A lone tryptophan sat on one helix of the binding site on RshA, an anti-sigma factor from Mycobacterium tuberculosis. Beside it lay an acidic patch, and beyond it two helices with hydrophobic faces, joined by a loop. The starting design was a helical minibinder of 93 residues.

Target sequence: MSENCGPTDAHADHDDSHGGMGCAEVIAEVWTLLDGECTPETRERLRRHLEACPGCLRHYGLEERIKALIGTKCRGDRAPEGLRERLRLEIRRTTIIRGGP

Starting binder: SLEAMERAFRRFLREIGGDISEESIEILRAIARQLFYLLRKIVEGRASEETYRRIAGLEEYAIEQLEKIFPDPRRAERHYELMLRRATEAVLN

Predicted complex (target, then binder):
């Protein structure tokens, strides 16, 4: 049995019902929940949805595990030297390519 | 947007090709979502040192996962670069 929250999964008839949040909206907000950046109201809505939706709960659990694993990869207090510049350049390159007339 | 991210991830999968297991796709999708989230913080001027530290760790983890799927270190690095490019495009859309 599939435990995903998609329309074709076990939760097709529950897709948008809990706390006024659909599965897609919950997936978008998982990271604010994991980082403790939600308002109390949003946190409660997310929690209720996760309790009612095994697919979304599985996604949350996966993201939580990846967050923990990432923490073991970069243990210093600071990001590697040059990373900010590399990311800045990637963002500007993409902006120029897409924004150019 | 969430729609732009999903389109970007599907494009990424098509571009790397291969017969990738459902489990591996789920892991790569989670990585791409986290990358999107962290890049958005940078673009919106909300990034902190922690944001960059998490991206560094995410890169290492992503390359390890891609190397398990495609056992060629240069290919794994190219695929991560592609994932970063597609996630950046999604953030800027």
């Amino acid at each position: 049995m599939s435990e995903n929250c998609g329309p074709t999964d076990a939760h097709a008839d529950h897709d948008d019902s809990h706390g006024g949040m659909g599965c897609a909206e919950v997936i978008a907000e998982v990271w604010t929940l994991l980082d403790g950046e939600c308002t109390p109201e949003t946190r409660e809505r997310l929690r209720r949805h996760l309790e009612a939706c095994p697919g979304c709960l599985r996604h949350y659990g996966l993201e939580e595990r990846i967050k923990a694993l990432i923490g073991t990869k970069c243990r210093g207090d600071r990001a590697p030297e040059g990373l900010r510049e590399r990311l800045r350049l990637e963002i500007r390159r993409t902006t120029i390519i897409r924004g150019g007339p | 947007s969430l729609e732009a991210m999903e389109r970007a991830f599907r494009r990424f999968l098509r571009e790397i090709g291969g017969d990738i297991s459902e489990e591996s796709i789920e892991i790569l999708r989670a990585i791409a979502r986290q990358l999107f989230y962290l890049l958005r913080k940078i673009v919106e001027g909300r990034a902190s040192e922690e944001t960059y530290r998490r991206i560094a760790g995410l890169e290492e983890y992503a390359i390890e996962q891609l190397e398990k799927i495609f056992p060629d270190p240069r290919r794994a690095e190219r695929h991560y670069e592609l994932m970063l490019r597609r996630a950046t495009e999604a953030v800027l859309n």

All structures and effects on binding described here were computed, so they are plausible estimates rather than measurements. Each variant was made from the parent, meaning the best design up to that point, and its replacements were carried forward only if it became the new parent.

## Variant 1: positions 41 and 52

The binder received histidine in place of Lys41, which formed salt bridges with target Asp35 and Glu37, and tryptophan in place of Tyr52, which lay against target Arg84 and Leu87. Predicted affinity decreased sharply. No reliable binding arrangement emerged, so the lost charge, the larger ring or both could have been responsible.

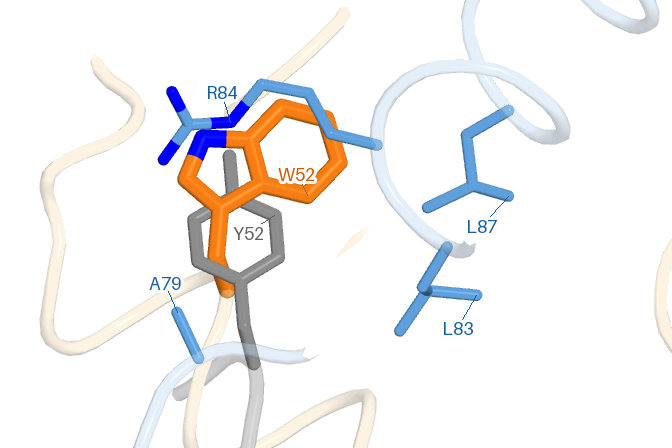
Tryptophan in place of Tyr52 near target Arg84 and Leu87, with the old side chain gray, the new one orange and target residues blue. Each close-up shows one of several predicted models, with close polar atoms joined by dashes; only those that persist from model to model count as bonds in the text.

## Variant 2: positions 34 and 43

Methionine went in place of Gln34, a neighbor of target Trp31, and leucine in place of Val43, which rested on target Ile91. The calculation slightly disfavored the pair. Met34 kept Trp31 and reached target Ile70, but Leu43 only grazed Ile91, a loss that may have outweighed the gain.

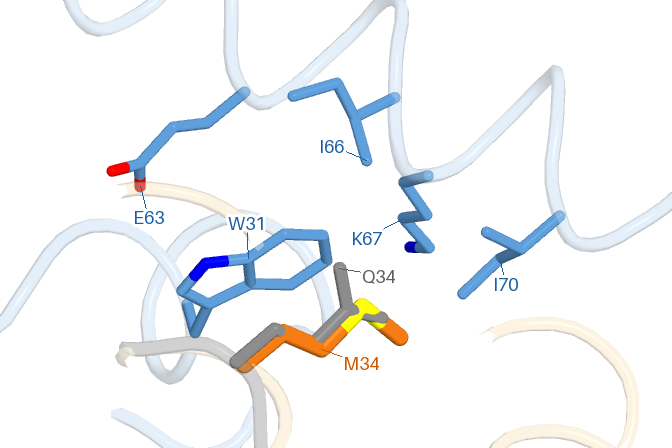
Methionine in place of Gln34, with target Trp31 and Ile70.

## Variant 3: position 2

This variant had alanine in place of Leu2, which touched target Ala28. Predicted affinity was essentially unchanged, and the parent stayed. Ala2 scarcely reached Ala28, suggesting that this contact mattered little.

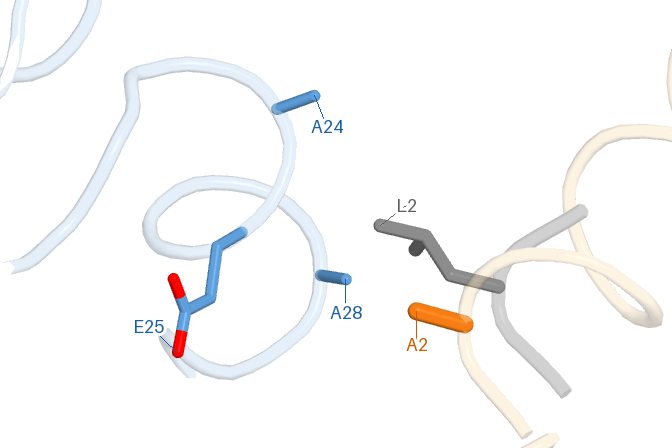
Alanine in place of Leu2, near target Ala24 and Ala28.

## Variant 4: positions 2, 34 and 61

Alanine in place of Leu2 returned, with phenylalanine in place of both Gln34 and Tyr61. On the target, the leucine had touched Ala28, the glutamine Trp31, and the tyrosine Ile66 and Leu69. The combination was expected to enhance affinity and became the parent.

Ala2 met Ala28, Phe34 spanned target Trp31 and Ile70, and Phe61 lay against target Leu69, Ile70 and Lys73. Since the alanine alone had been neutral, better nonpolar coverage around Ile70 was the likely cause, though neither ring was tested separately.

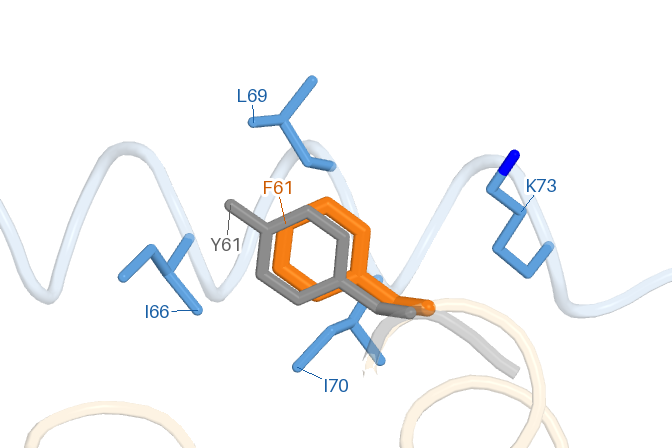
Phenylalanine in place of Tyr61, with target Ile66, Leu69, Ile70 and Lys73.

## Variant 5: positions 26, 79 and 81

The replacements were leucine in place of Glu26, asparagine in place of His79 and glycine in place of Glu81. Only Glu26 had a consistent partner, target Leu62. The calculation was indifferent, and none was kept. Leu26 added target Pro7, while the other two still made no lasting contact.

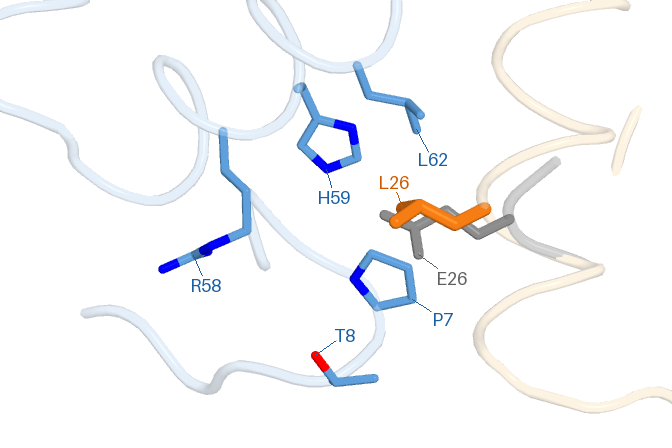
Leucine in place of Glu26, near target Pro7 and Leu62.

## Variant 6: positions 34 and 37

Methionine in place of Phe34 came with histidine in place of Tyr37. Both old rings touched target Trp31; Phe34 also met target Ile70, while Tyr37 met target Thr32 and hydrogen-bonded to Asp35 and Glu37. Predicted affinity decreased. Met34 retained its partners and added target Ile66 and Lys67, but His37 held only Trp31 and Asp35. The shorter reach of histidine or the flexibility of methionine could explain the result.

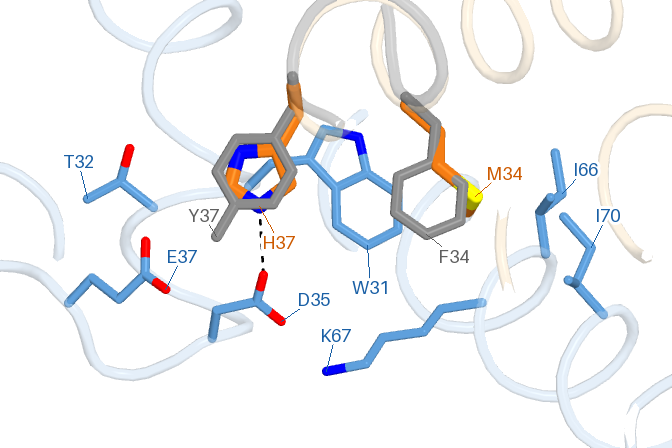
Histidine in place of Tyr37 and methionine in place of Phe34, with target Trp31, Asp35 and Ile70.

## Variant 7: position 84

Isoleucine went in place of Leu84, which contacted target Leu87 and Glu90. This was disfavored by the calculation. Ile84 lost Leu87, and the salt bridge from binder Glu59 to target Arg86 disappeared. Branching closer to the backbone probably gave a poorer fit despite the equal volume.

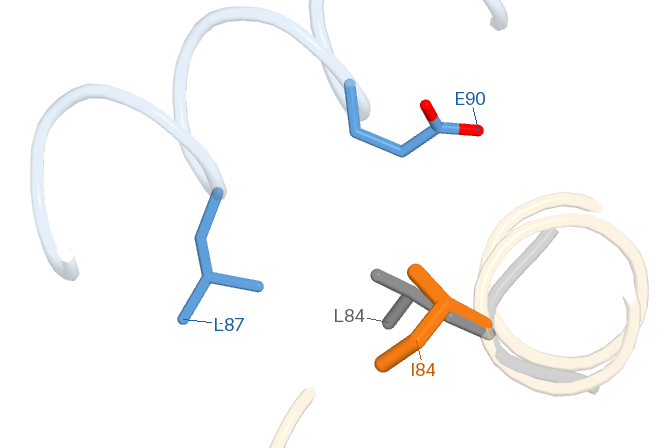
Isoleucine in place of Leu84, beside target Leu87 and Glu90.

## Variant 8: positions 30 and 41

Here phenylalanine stood in place of Ala30, which touched target Glu63, and arginine in place of Lys41, the partner of target Asp35 and Glu37. The pair was expected to reduce affinity greatly, and the binder could not be placed with confidence. Charge was preserved, so bulk or geometry at either position was the likelier problem.

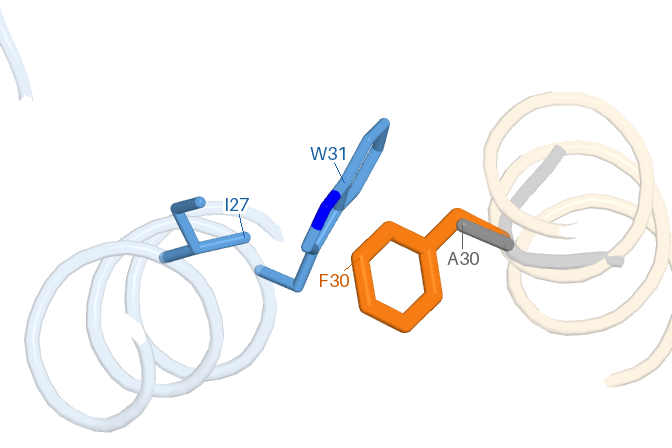
Phenylalanine in place of Ala30, with the old binder overlaid on the new pose near target Ile27 and Trp31.

## Variant 9: positions 2 and 85

Tyrosine in place of Ala2, next to target Ala28, accompanied histidine in place of Arg85, which formed a salt bridge with target Glu90 close to the like charge of target Arg93. The calculation disfavored this variant. Tyr2 hydrogen-bonded to the Ala28 backbone, and His85 made only a hydrogen bond to Glu90. Binder Arg46 also lost its salt bridge to target Glu37, so the cost may have been spread across the interface.

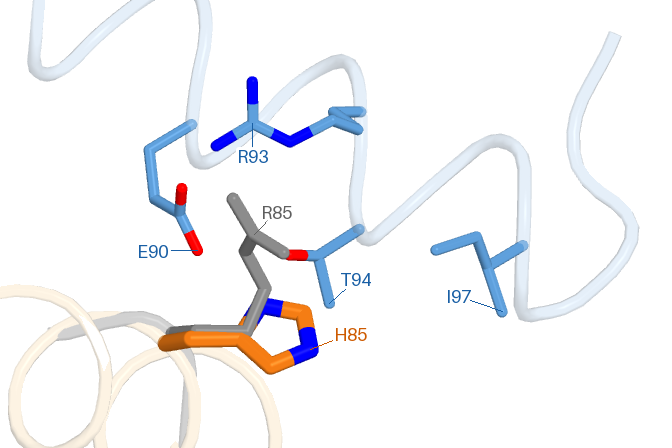
Histidine in place of Arg85, with target Glu90 and Arg93.

## Variant 10: position 50

Arginine went in place of Glu50, which had no persistent target contact. Predicted affinity increased slightly, making this the parent. Arg50 found no partner either, so the contacts did not explain the gain; a longer-range electrostatic effect was one possibility.

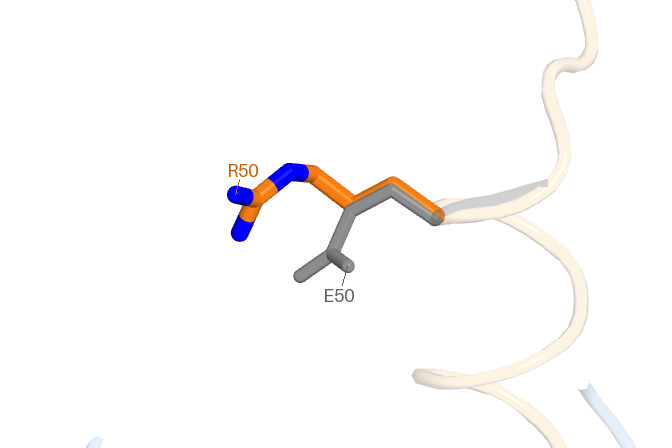
Arginine in place of Glu50, with no target residue near enough to draw.

## Variant 11: position 85

Glutamate in place of Arg85 reversed the charge facing target Glu90 and Arg93. Predicted affinity held about level, and the parent was retained. Glu85 paired with Arg93 but sat near Glu90, apparently trading one attraction and one repulsion for their counterparts.

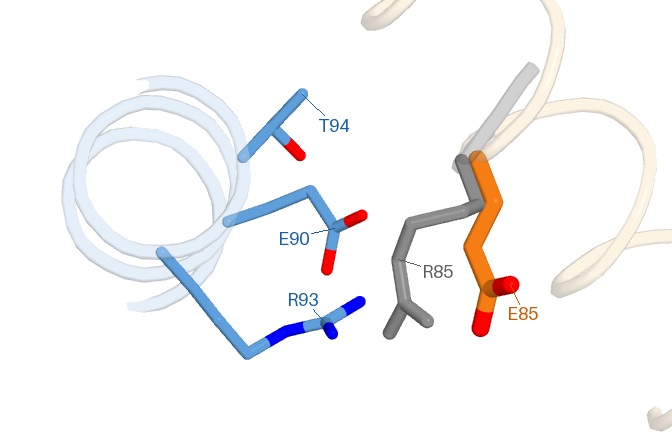
Glutamate in place of Arg85, near target Glu90, Arg93 and Thr94.

## Variant 12: position 52

Valine in place of Tyr52 altered the side chain lying on target Arg84 and Leu87. It was expected to reduce affinity. Val52 touched target Ala79, Leu83 and Arg84 but missed Leu87, suggesting that the ring's reach was useful.

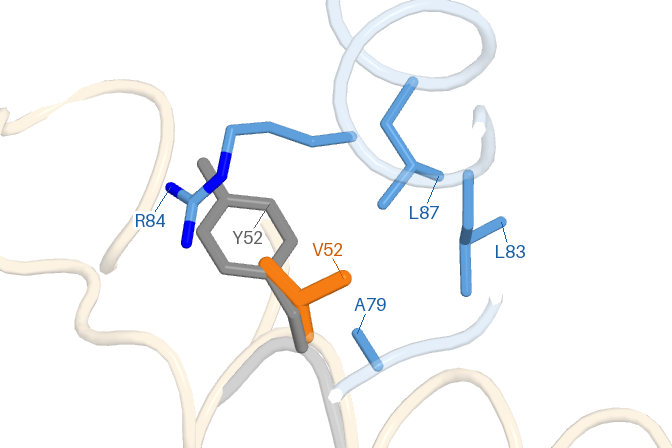
Valine in place of Tyr52, among target Ala79, Leu83, Arg84 and Leu87.

## Variant 13: positions 42, 57 and 60

This variant combined leucine in place of Ile42, histidine in place of Gly57 and tyrosine in place of Glu60. On the target, Ile42 had met Ile91, Glu60 had met Lys73, and Gly57 had just brushed Ile70, Lys73 and Cys74. The calculation strongly disfavored the set.

Leu42 added target Leu87, Tyr60 kept Lys73, and His57 touched Cys74 and hydrogen-bonded to the target Gly76 backbone. However, binder Glu49 let go of target Arg78 and Ala79. The histidine may have displaced that loop, although its effect was not isolated.

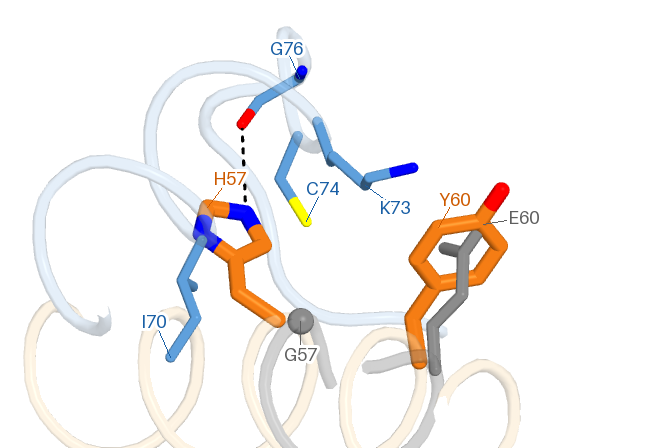
Histidine in place of Gly57 and tyrosine in place of Glu60, with target Lys73, Cys74 and Gly76.

## Variant 14: positions 29 and 37

Leucine went in place of Arg29, which had no regular partner, and serine in place of Tyr37, which engaged target Trp31, Thr32, Asp35 and Glu37. A large decrease in predicted affinity followed, with no dependable model of the complex. Removing the well-connected tyrosine was the likelier cause, but Leu29 could have contributed.

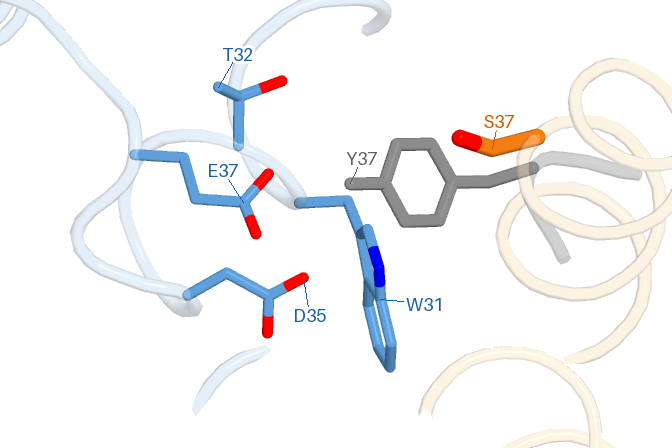
Serine in place of Tyr37, with target Trp31, Thr32, Asp35 and Glu37.

## Variant 15: positions 54 and 57

Lysine in place of Arg54 came with alanine in place of Gly57. The arginine had paired with target Asp35 while lying near target Lys67, and the glycine had hardly reached target Ile70, Lys73 and Cys74. The variant was favored by the calculation and became the parent.

Lys54 kept the salt bridge without the close approach to Lys67, and Ala57 settled against all three of the glycine's neighbors. Less repulsion, a filled gap and alanine's preference for helices might each have helped.

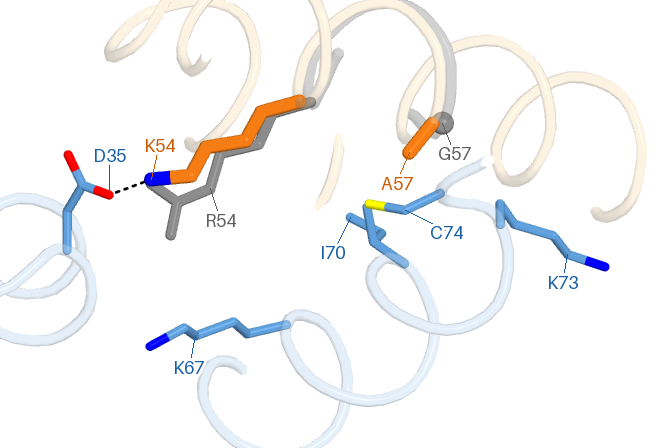
Alanine in place of Gly57 and lysine in place of Arg54, with target Asp35, Lys67, Ile70 and Cys74.

## Variant 16: positions 34, 37 and 52

Methionine in place of Phe34 and histidine in place of Tyr37, both at target Trp31, were joined by phenylalanine in place of Tyr52, at target Arg84 and Leu87. Predicted affinity decreased steeply, and the binder's placement was uncertain. The first two replacements had already been disfavored together, so the missing Tyr52 hydroxyl could not be singled out.

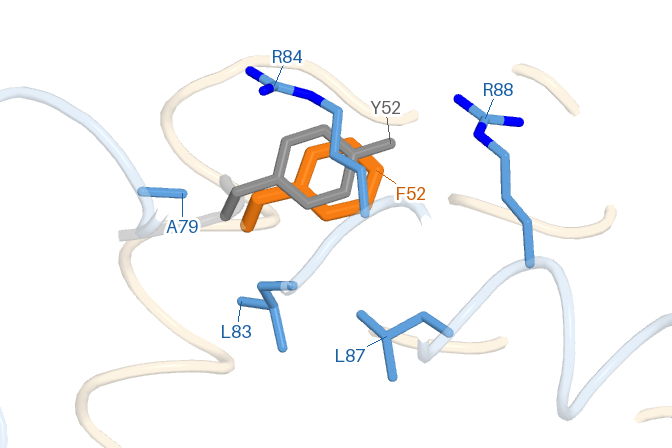
Phenylalanine in place of Tyr52, near target Arg84 and Leu87.

## Variant 17: position 88

The binder took leucine in place of Thr88, which touched target Glu90, Ile91 and Thr94. Little change in affinity was expected, and threonine stayed. Leu88 kept the first two partners but lost Thr94, and its extra hydrophobic surface seemed to bring no net benefit.

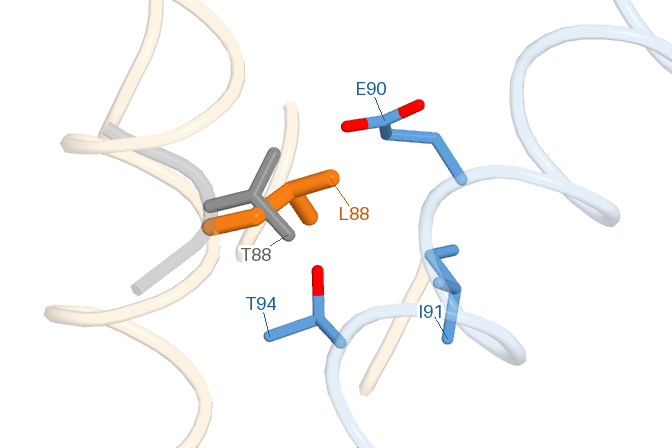
Leucine in place of Thr88, beside target Glu90, Ile91 and Thr94.

## Variant 18: position 43

Phenylalanine went in place of Val43, against target Ile91. The replacement was expected to reduce affinity. Like leucine earlier, Phe43 made only glancing contact with Ile91, suggesting that larger side chains fitted this spot poorly.

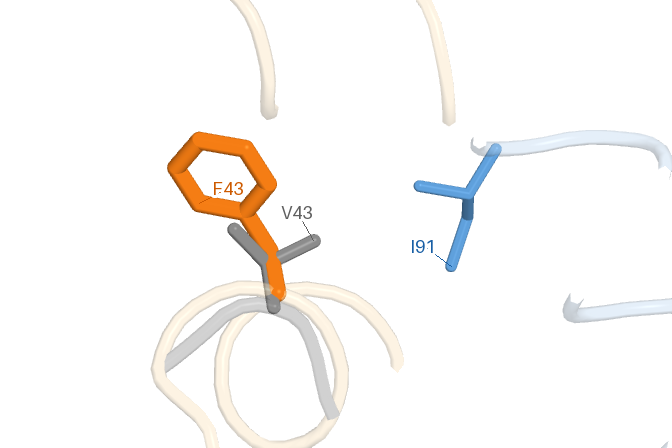
Phenylalanine in place of Val43, with target Ile91.

## The resulting design

Variant 15 was the best overall, with predicted affinity far above that of the start. It carried the new residues Ala2, Phe34, Arg50, Lys54, Ala57 and Phe61.

Final binder: SAEAMERAFRRFLREIGGDISEESIEILRAIARFLFYLLRKIVEGRASERTYRKIAALEEFAIEQLEKIFPDPRRAERHYELMLRRATEAVLN

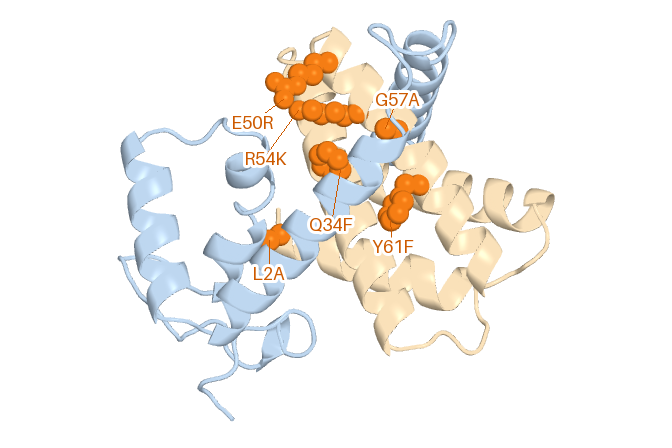
The whole final complex, with the target pale blue, the binder pale orange and side chains that differ from the start as orange spheres.

## What RshA wants from a binder

Around target Trp31 and Ile70, the predictions favored aromatic side chains: binder Phe34 and Phe61 for nonpolar coverage, and Tyr37 for both packing and hydrogen bonding. They favored positive charge facing target Asp35 and Glu37, supplied by binder Lys41, Arg46 and Lys54, and a small alanine at binder position 57. These preferences were inferred from contacts and combined replacements.

Single replacements gave firmer support to binder Tyr52 and Leu84 against target Leu87, and to compact Val43 against target Ile91, with a slight preference for arginine at binder position 50. Binder positions 2, 26, 85 and 88 tolerated some change.

The predictions argued against shortening binder Tyr37 or Tyr52, shifting the branch of Leu84 or enlarging Val43. They also strongly disfavored the combinations that replaced Lys41 or put bulky rings at binder positions 30 or 57.